Q: Which surface of the target does the binder cover?

A: A largely helical face of a cytochrome c domain-containing protein from Campylobacterales, along with an adjoining loop. The binder is a nanobody. All structures and binding effects here are computed, not measured.

Q: The target sequence is: MIKNIIILLSLTSTFLYAQNIKLEEKIYKENCLICHKRLSFNLKQIYFDYLLKYSSEETVKLALVDYLKKPNKDISVMPKEYIRRFGIKKPTLLNDKELKMAIDYYWDRYKIFGKLK

The starting nanobody is: EVQLVESGGGLVQAGGSLGLSCSASGLISKLLFMGWYRQAPGKQREFVARILGKSVIQYADTVKGRFTISRDNAKNTVYLQMNSLKPEDTAVYYCSSLGDDFSYYWGQGTLVTVSS

Computed backbone of the complex, before any changes:
Amino acid sequence: MIKNIIILLSLTSTFLYAQNIKLEEKIYKENCLICHKRLSFNLKQIYFDYLLKYSSEETVKLALVDYLKKPNKDISVMPKEYIRRFGIKKPTLLNDKELKMAIDYYWDRYKIFGKLK
Amino acid sequence: EVQLVESGGGLVQAGGSLGLSCSASGLISKLLFMGWYRQAPGKQREFVARILGKSVIQYADTVKGRFTISRDNAKNTVYLQMNSLKPEDTAVYYCSSLGDDFSYYWGQGTLVTVSS
Repeated sequence: MIKNIIILLSLTSTFLYAQNIKLEEKIYKENCLICHKRLSFNLKQIYFDYLLKYSSEETVKLALVDYLKKPNKDISVMPKEYIRRFGIKKPTLLNDKELKMAIDYYWDRYKIFGKLK
Repeated sequence: EVQLVESGGGLVQAGGSLGLSCSASGLISKLLFMGWYRQAPGKQREFVARILGKSVIQYADTVKGRFTISRDNAKNTVYLQMNSLKPEDTAVYYCSSLGDDFSYYWGQGTLVTVSS
């Protein structure tokens, strides 16, 4: 009886974790990827530029939050020539929970490529 | 619950120097970086300088080579040394931080006036 209850709780925890990942993916795709697919400077390259500049997961995520909430040409990782041509990004419309979910998914998606590099 | 307090503003002649400081108090372990913004009359608030993490220091292009940001972690204080000041540096200077709750914290601001 107790063994079966523990197994069931473990399965429900796995299901809820998978649902959270799907929500993070949806937020990322709808708010980050859809625009960046059309740009010459893709999200994979931007990930590596952030990793090079800020080095750690904590500092990269912090820098992403700050930039997306208050975009600024002096802290952008984009070359100044691209900023002149395409302008600076407008502040995110995501609330803090949604922003964290999108950034967490973005980091997790590309962190394996950072290790290979 | 976090409070940022600036000091050191004032009037200075062009070419002169001025040091600003910002002390943080309250739940300061929640502050993820500290930095400086400024706002000139009729203009938007603009980035000046910041310290992130252990060693990442960034400056606006307009102040590079003239301004130096530093931090005293024991005093929870960040400093902005401003050299070779120009009239276009005239602004209210704000200490700022981003907390782990994604909230921005701002000081009251300190006025720097650079006369020609």

Numbering runs sequentially along each chain, and substitutions are always in the nanobody. Is the interaction likely to be reinforced by L52Y, V56F and L98P together?

A: No, likely badly undermined, with no reliable pose. In CDR2, L52 lies against the target's Y54, T59 and A63, and V56 against Y54. In CDR3, L98 covers the target's L62, V65 and D66. The rings may crowd the site, or proline may distort the loop.

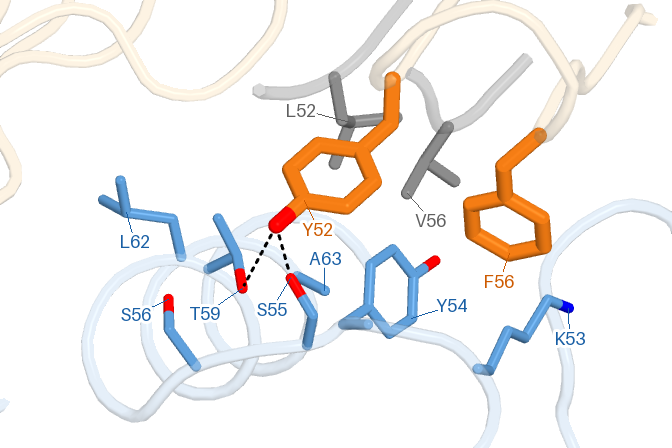
L52Y and V56F near target Y54, T59 and A63, with old side chains gray, new ones orange and target residues blue. Dashes in these pictures mark polar contacts in a single prediction; some don't hold up in repeat predictions, and the text doesn't count them.

Q: What would you expect F102N to do to binding strength?

A: Probably weaken it greatly, leaving the placement uncertain. The ring of F102, in CDR3, rests on the target's V65, D96 and K100, while its backbone hydrogen-bonds to K69. Small, polar asparagine presumably cannot cover that surface.

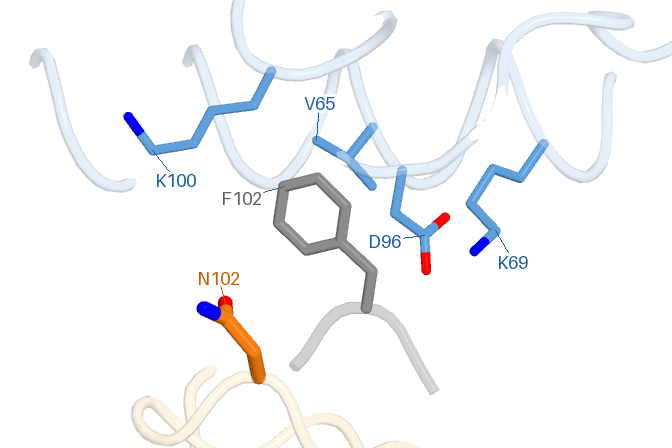
F102N, overlaid on the earlier pose, with target V65, K69, D96 and K100.

Q: Any binding benefit from L52S?

A: None. It's a large predicted liability, without a dependable pose. Serine probably offers too little nonpolar surface to replace leucine against the target's Y54, T59 and A63.

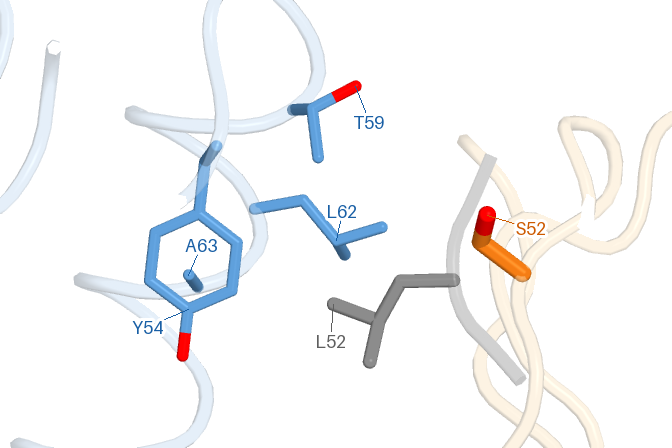
L52S, overlaid on the earlier pose, with target Y54, T59 and A63.

Q: Is L98R likely to reinforce the interaction?

A: No, likely severely undermined, and the docking is uncertain. Arginine might seem suited to the target's D66, but leucine also covers L62 and V65, where burying a charge is probably costly.

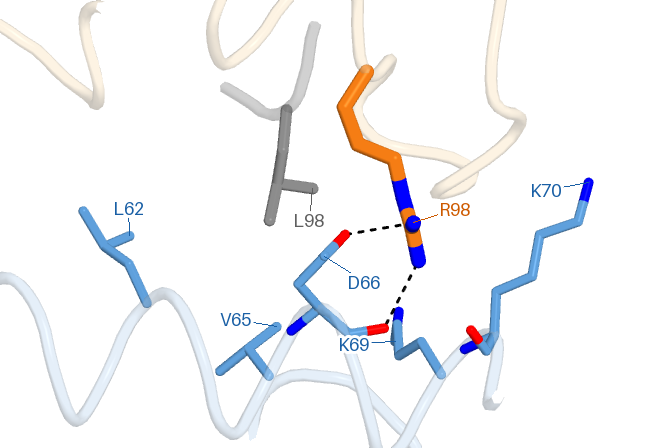
L98R beside target L62, V65 and D66.

Q: What should L32M do to binding?

A: Probably strengthen it, so this mutant becomes the incumbent, the best design so far. In CDR1, methionine only grazes the target's L62, which leucine rested against, but the nanobody's L31 now reaches E58 and L62. Some packing elsewhere is lost, so the contacts don't fully explain the gain.

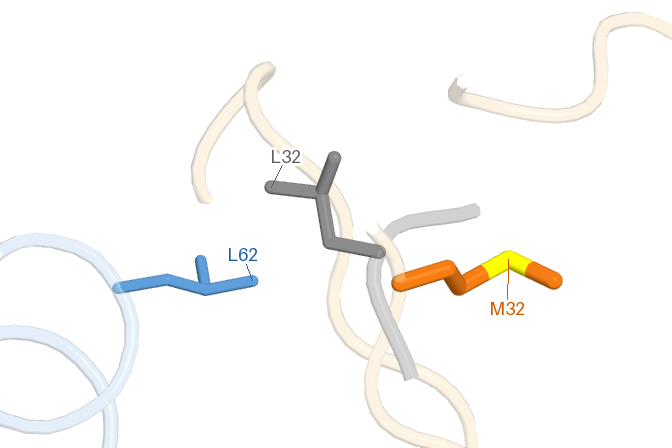
L32M beside target L62.

Q: Any benefit from L98V, F102L and Y104N?

A: None. They're a large predicted liability. V98 keeps the target's L62 but loses D66, and L102 loses D96. Y104, in CDR3, hydrogen-bonds to the side chain and backbone of the target's D66 and lies along K69 and K70; asparagine offers only a hydrogen bond to K70. Together, the smaller side chains seem to leave the helix poorly covered.

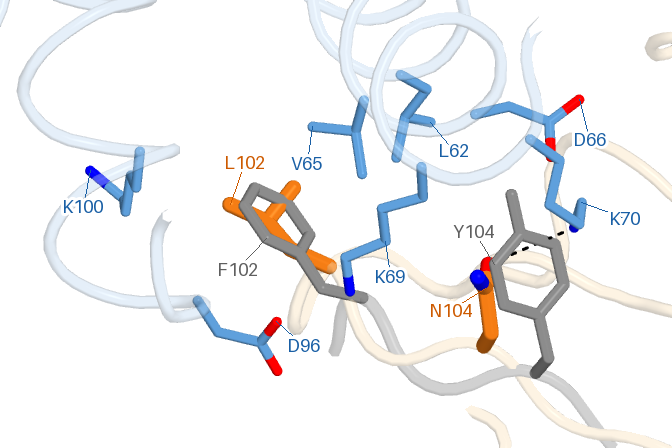
F102L and Y104N near target V65, D66, K69 and K70.

Q: Are G99L, F102T and Y104M likely to reinforce the interaction?

A: No, likely greatly undermined, with no trustworthy pose. Both CDR3 rings disappear, along with the hydroxyl suited to the target's D66. Replacing G99, which only brushes the target's L62, may also constrain the loop.

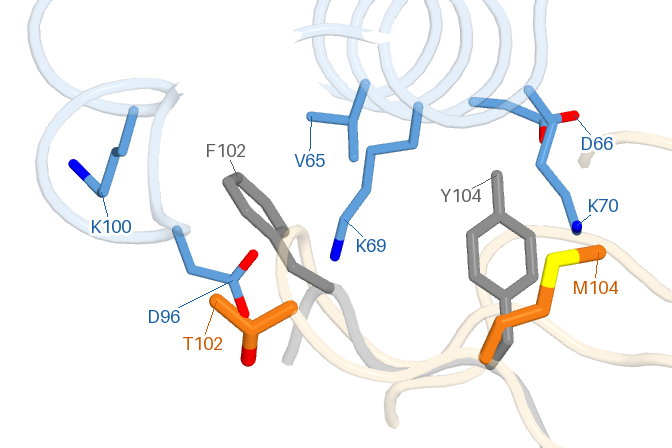
F102T and Y104M, overlaid on the earlier pose, with target V65, D66, K69 and K100.

Q: What would you expect from F33L, R50D and Y59M?

A: Probably weaker binding. R50, in CDR2, forms a salt bridge with the target's D66, hydrogen-bonds to Y54 and touches I75. Aspartate gives these up and sets negative charge beside D66, a plausible cause. L33, in CDR1, keeps D66 but loses L62 and A63, while position 59 stays marginal.

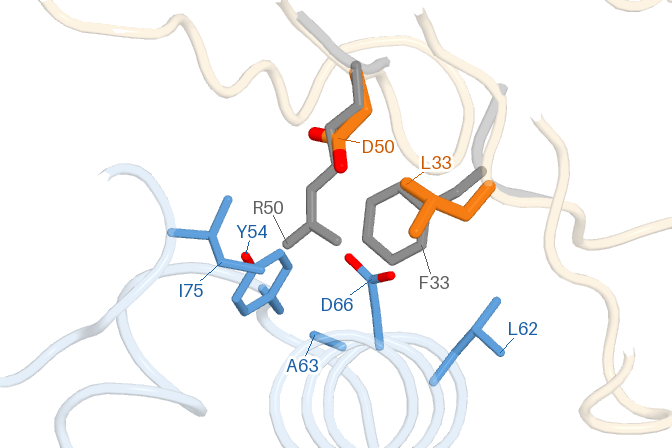
F33L and R50D near target Y54, L62, D66 and I75.

Q: Any benefit from F33M, D100R and Y104R?

A: No predicted benefit, no harm. R100, in CDR3, gains a salt bridge with the target's E58, and R104 trades tyrosine's contacts for one with D66. M33 loses most of the ring's packing, so gains and losses may cancel.

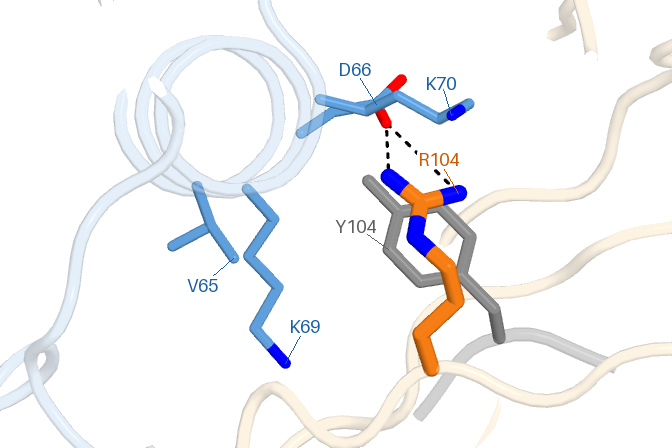
Y104R near target D66, K69 and K70.

Q: Is the interaction likely to be reinforced by F33L, Q58M and L98F?

A: No, likely left as is. F98 extends leucine's reach to the target's V65 and K69. However, L33 covers less than phenylalanine, and M58, in CDR2, exchanges a hydrogen bond to the target's Y54 for contact with K53.

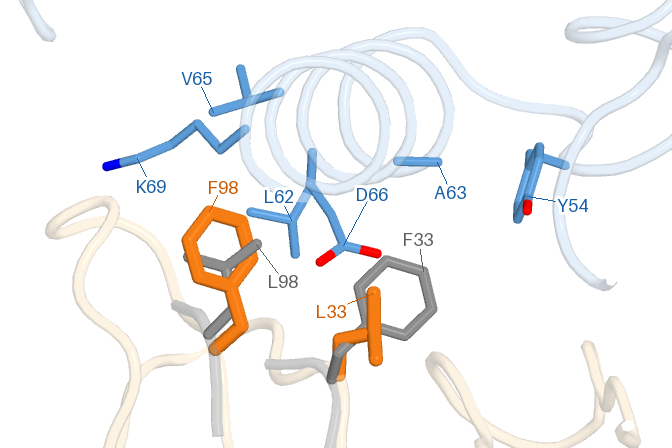
L98F and F33L near target L62, V65, D66 and K69.

Q: What should M32I, L52K and F102W do to binding?

A: Probably weaken it greatly, and no convincing pose emerges. Lysine brings charge to leucine's place against the target's T59, which may be unfavorable, but the three substitutions can't be judged separately.

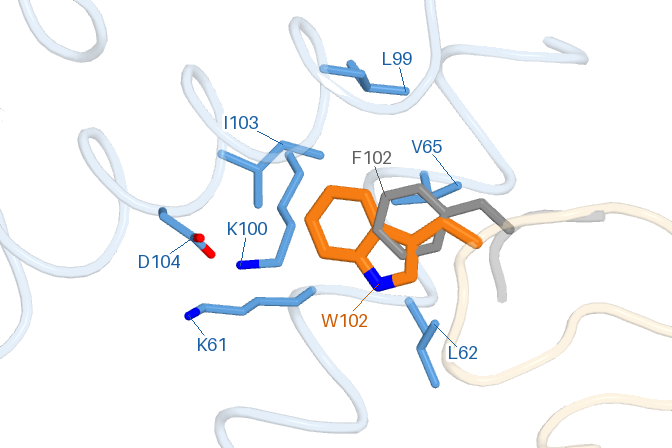
F102W near target K61, V65 and K100.

Q: Any benefit from L31K, F102W and Y104D?

A: Neither benefit nor harm is predicted. W102 keeps the target's V65 and K100 and exchanges D96 for K61, so tryptophan can fit. K31 loses the target's L62 but pairs with E58. D104 forms salt bridges with K69 and K70, perhaps offset by repulsion from D66 and the loss of tyrosine's contacts.

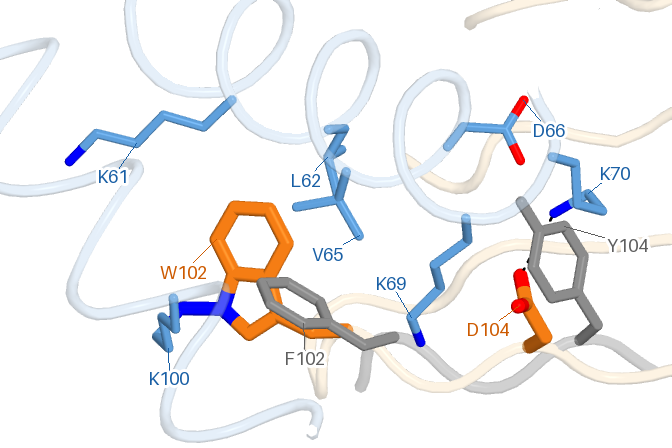
F102W and Y104D near target K61, V65, D66, K69 and K70.

Q: Are R50Y, L52H and F102K likely to reinforce the interaction?

A: No, likely badly undermined, with the placement unresolved. Tyrosine cannot keep arginine's salt bridge to the target's D66, histidine makes position 52 more polar, and lysine replaces a ring near the target's own K69 and K100. Any of these could contribute.

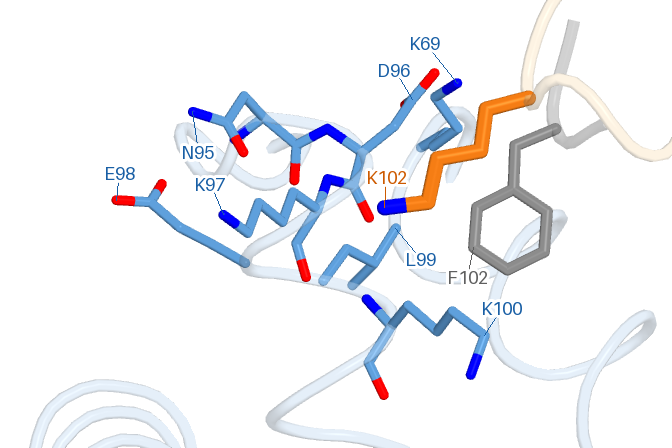
F102K, overlaid on the earlier pose, with target K69, D96 and K100.

Q: What would you expect R50A, Y59G and Y104F to do?

A: Probably weaken binding greatly, again without a reliable pose. The target's D66 loses both the charge of R50 and the hydroxyl of Y104 as partners. Glycine at 59, a position barely in contact, might also loosen the nanobody's fold.

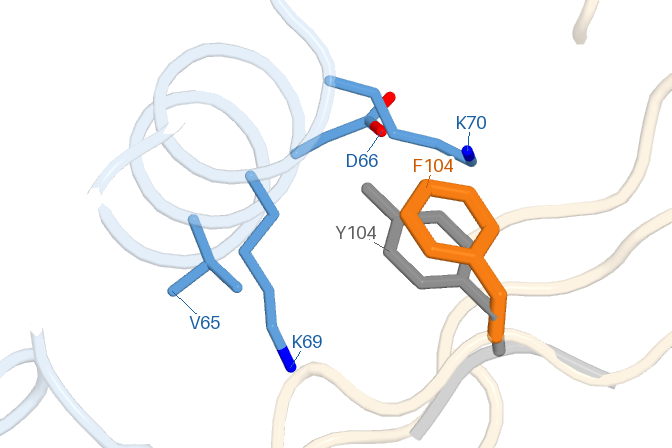
Y104F, overlaid on the earlier pose, with target D66, K69 and K70.

Q: Any benefit from F33L, D101T and F102Y?

A: Yes, a predicted benefit, and this mutant is the new incumbent. Y102 retains phenylalanine's contacts and adds the target's L62. L33 keeps L62 and D66 but loses A63. T101 removes a negative charge on the fringe of the target's D96, possibly easing repulsion. No substitution can take sole credit.

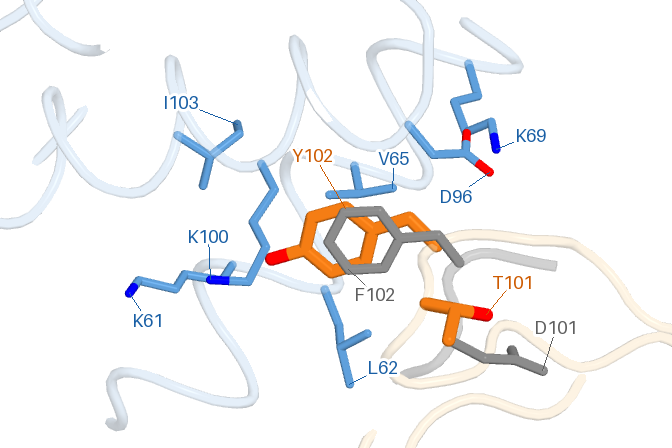
F102Y and D101T near target L62, V65, D96 and K100.

Q: Are M32K, L52V and K54D likely to reinforce the interaction?

A: Yes, likely reinforced, and all three carry forward. K32 touches the target's E58 and L62, as methionine does in the preceding incumbent, and its charge may suit E58, though no salt bridge appears. V52 keeps the target's Y54 and T59 but loses L62 and A63. The nanobody's position 54 makes no lasting contact either way. These contacts leave the gain largely unexplained.

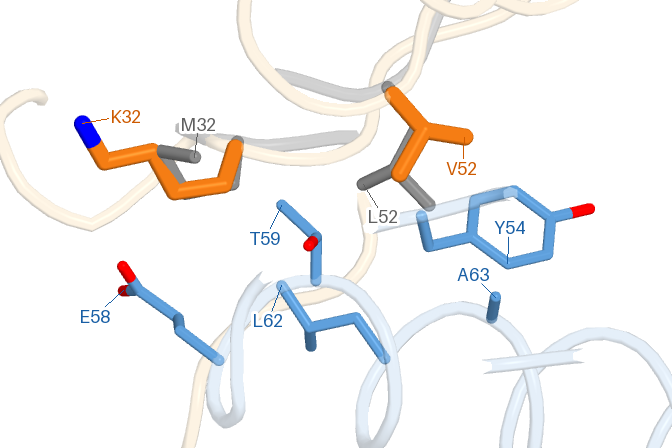
L52V and M32K near target Y54, E58, T59 and L62.

Q: What should V56D, G99K and T101H do to binding?

A: Probably weaken it greatly, with no credible pose. V56 nestles against the target's K53 and Y54, where aspartate may be too polar. Positions 99 and 101 hardly reach the target, but substitutions there could reshape CDR3.

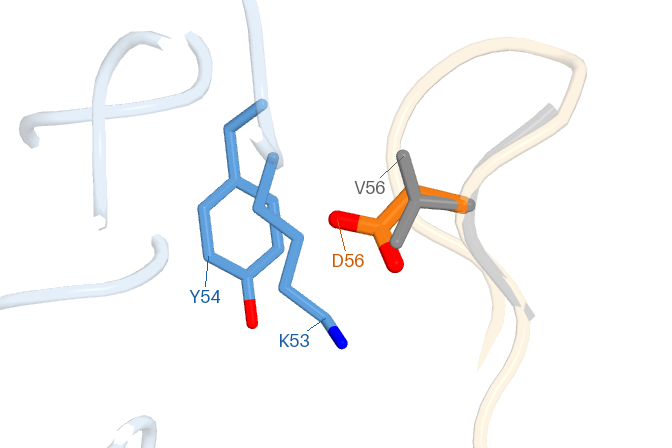
V56D, overlaid on the earlier pose, with target K53 and Y54.

Q: Which design comes out best?

A: The one carrying L32K, F33L, L52V, K54D, D101T and F102Y relative to the start. It is predicted to bind far better, with a confidently modelled interface.

Its sequence is: EVQLVESGGGLVQAGGSLGLSCSASGLISKLKLMGWYRQAPGKQREFVARIVGDSVIQYADTVKGRFTISRDNAKNTVYLQMNSLKPEDTAVYYCSSLGDTYSYYWGQGTLVTVSS

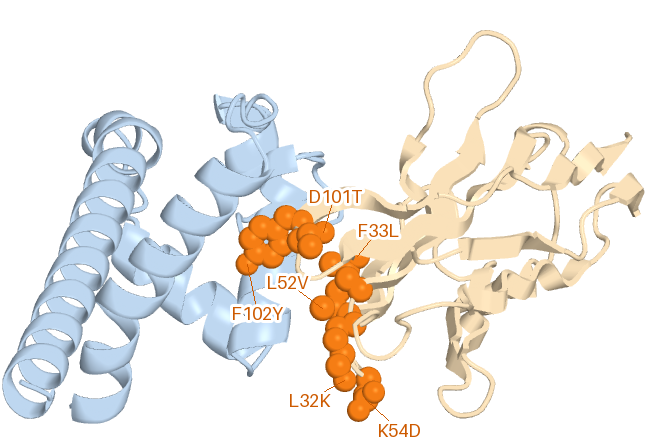
The final complex, with the target pale blue, the nanobody pale orange and side chains that differ from the start as orange spheres.

Q: What does this target want from a binder?

A: The predictions favor nonpolar cover over the target's L62 and V65, with polar partners for D66. On the nanobody, that means an aromatic ring at 102, leucine or phenylalanine at 98, and a compact hydrophobic residue at 33. R50 and Y104 supply the partners for D66, although 104 tolerates either charge in some combinations.

They also favor small to medium hydrophobic residues at 52 and 56 against the target's Y54, and accommodate positive charge near E58. Framework residues Y37, F47 and W106, never varied, cover the target's loop from K70 to I75.

The clearest things to avoid are asparagine at 102, serine at 52 and arginine at 98, each a large predicted loss alone. Replacing R50 also looks unfavorable, though that evidence comes only from combined substitutions.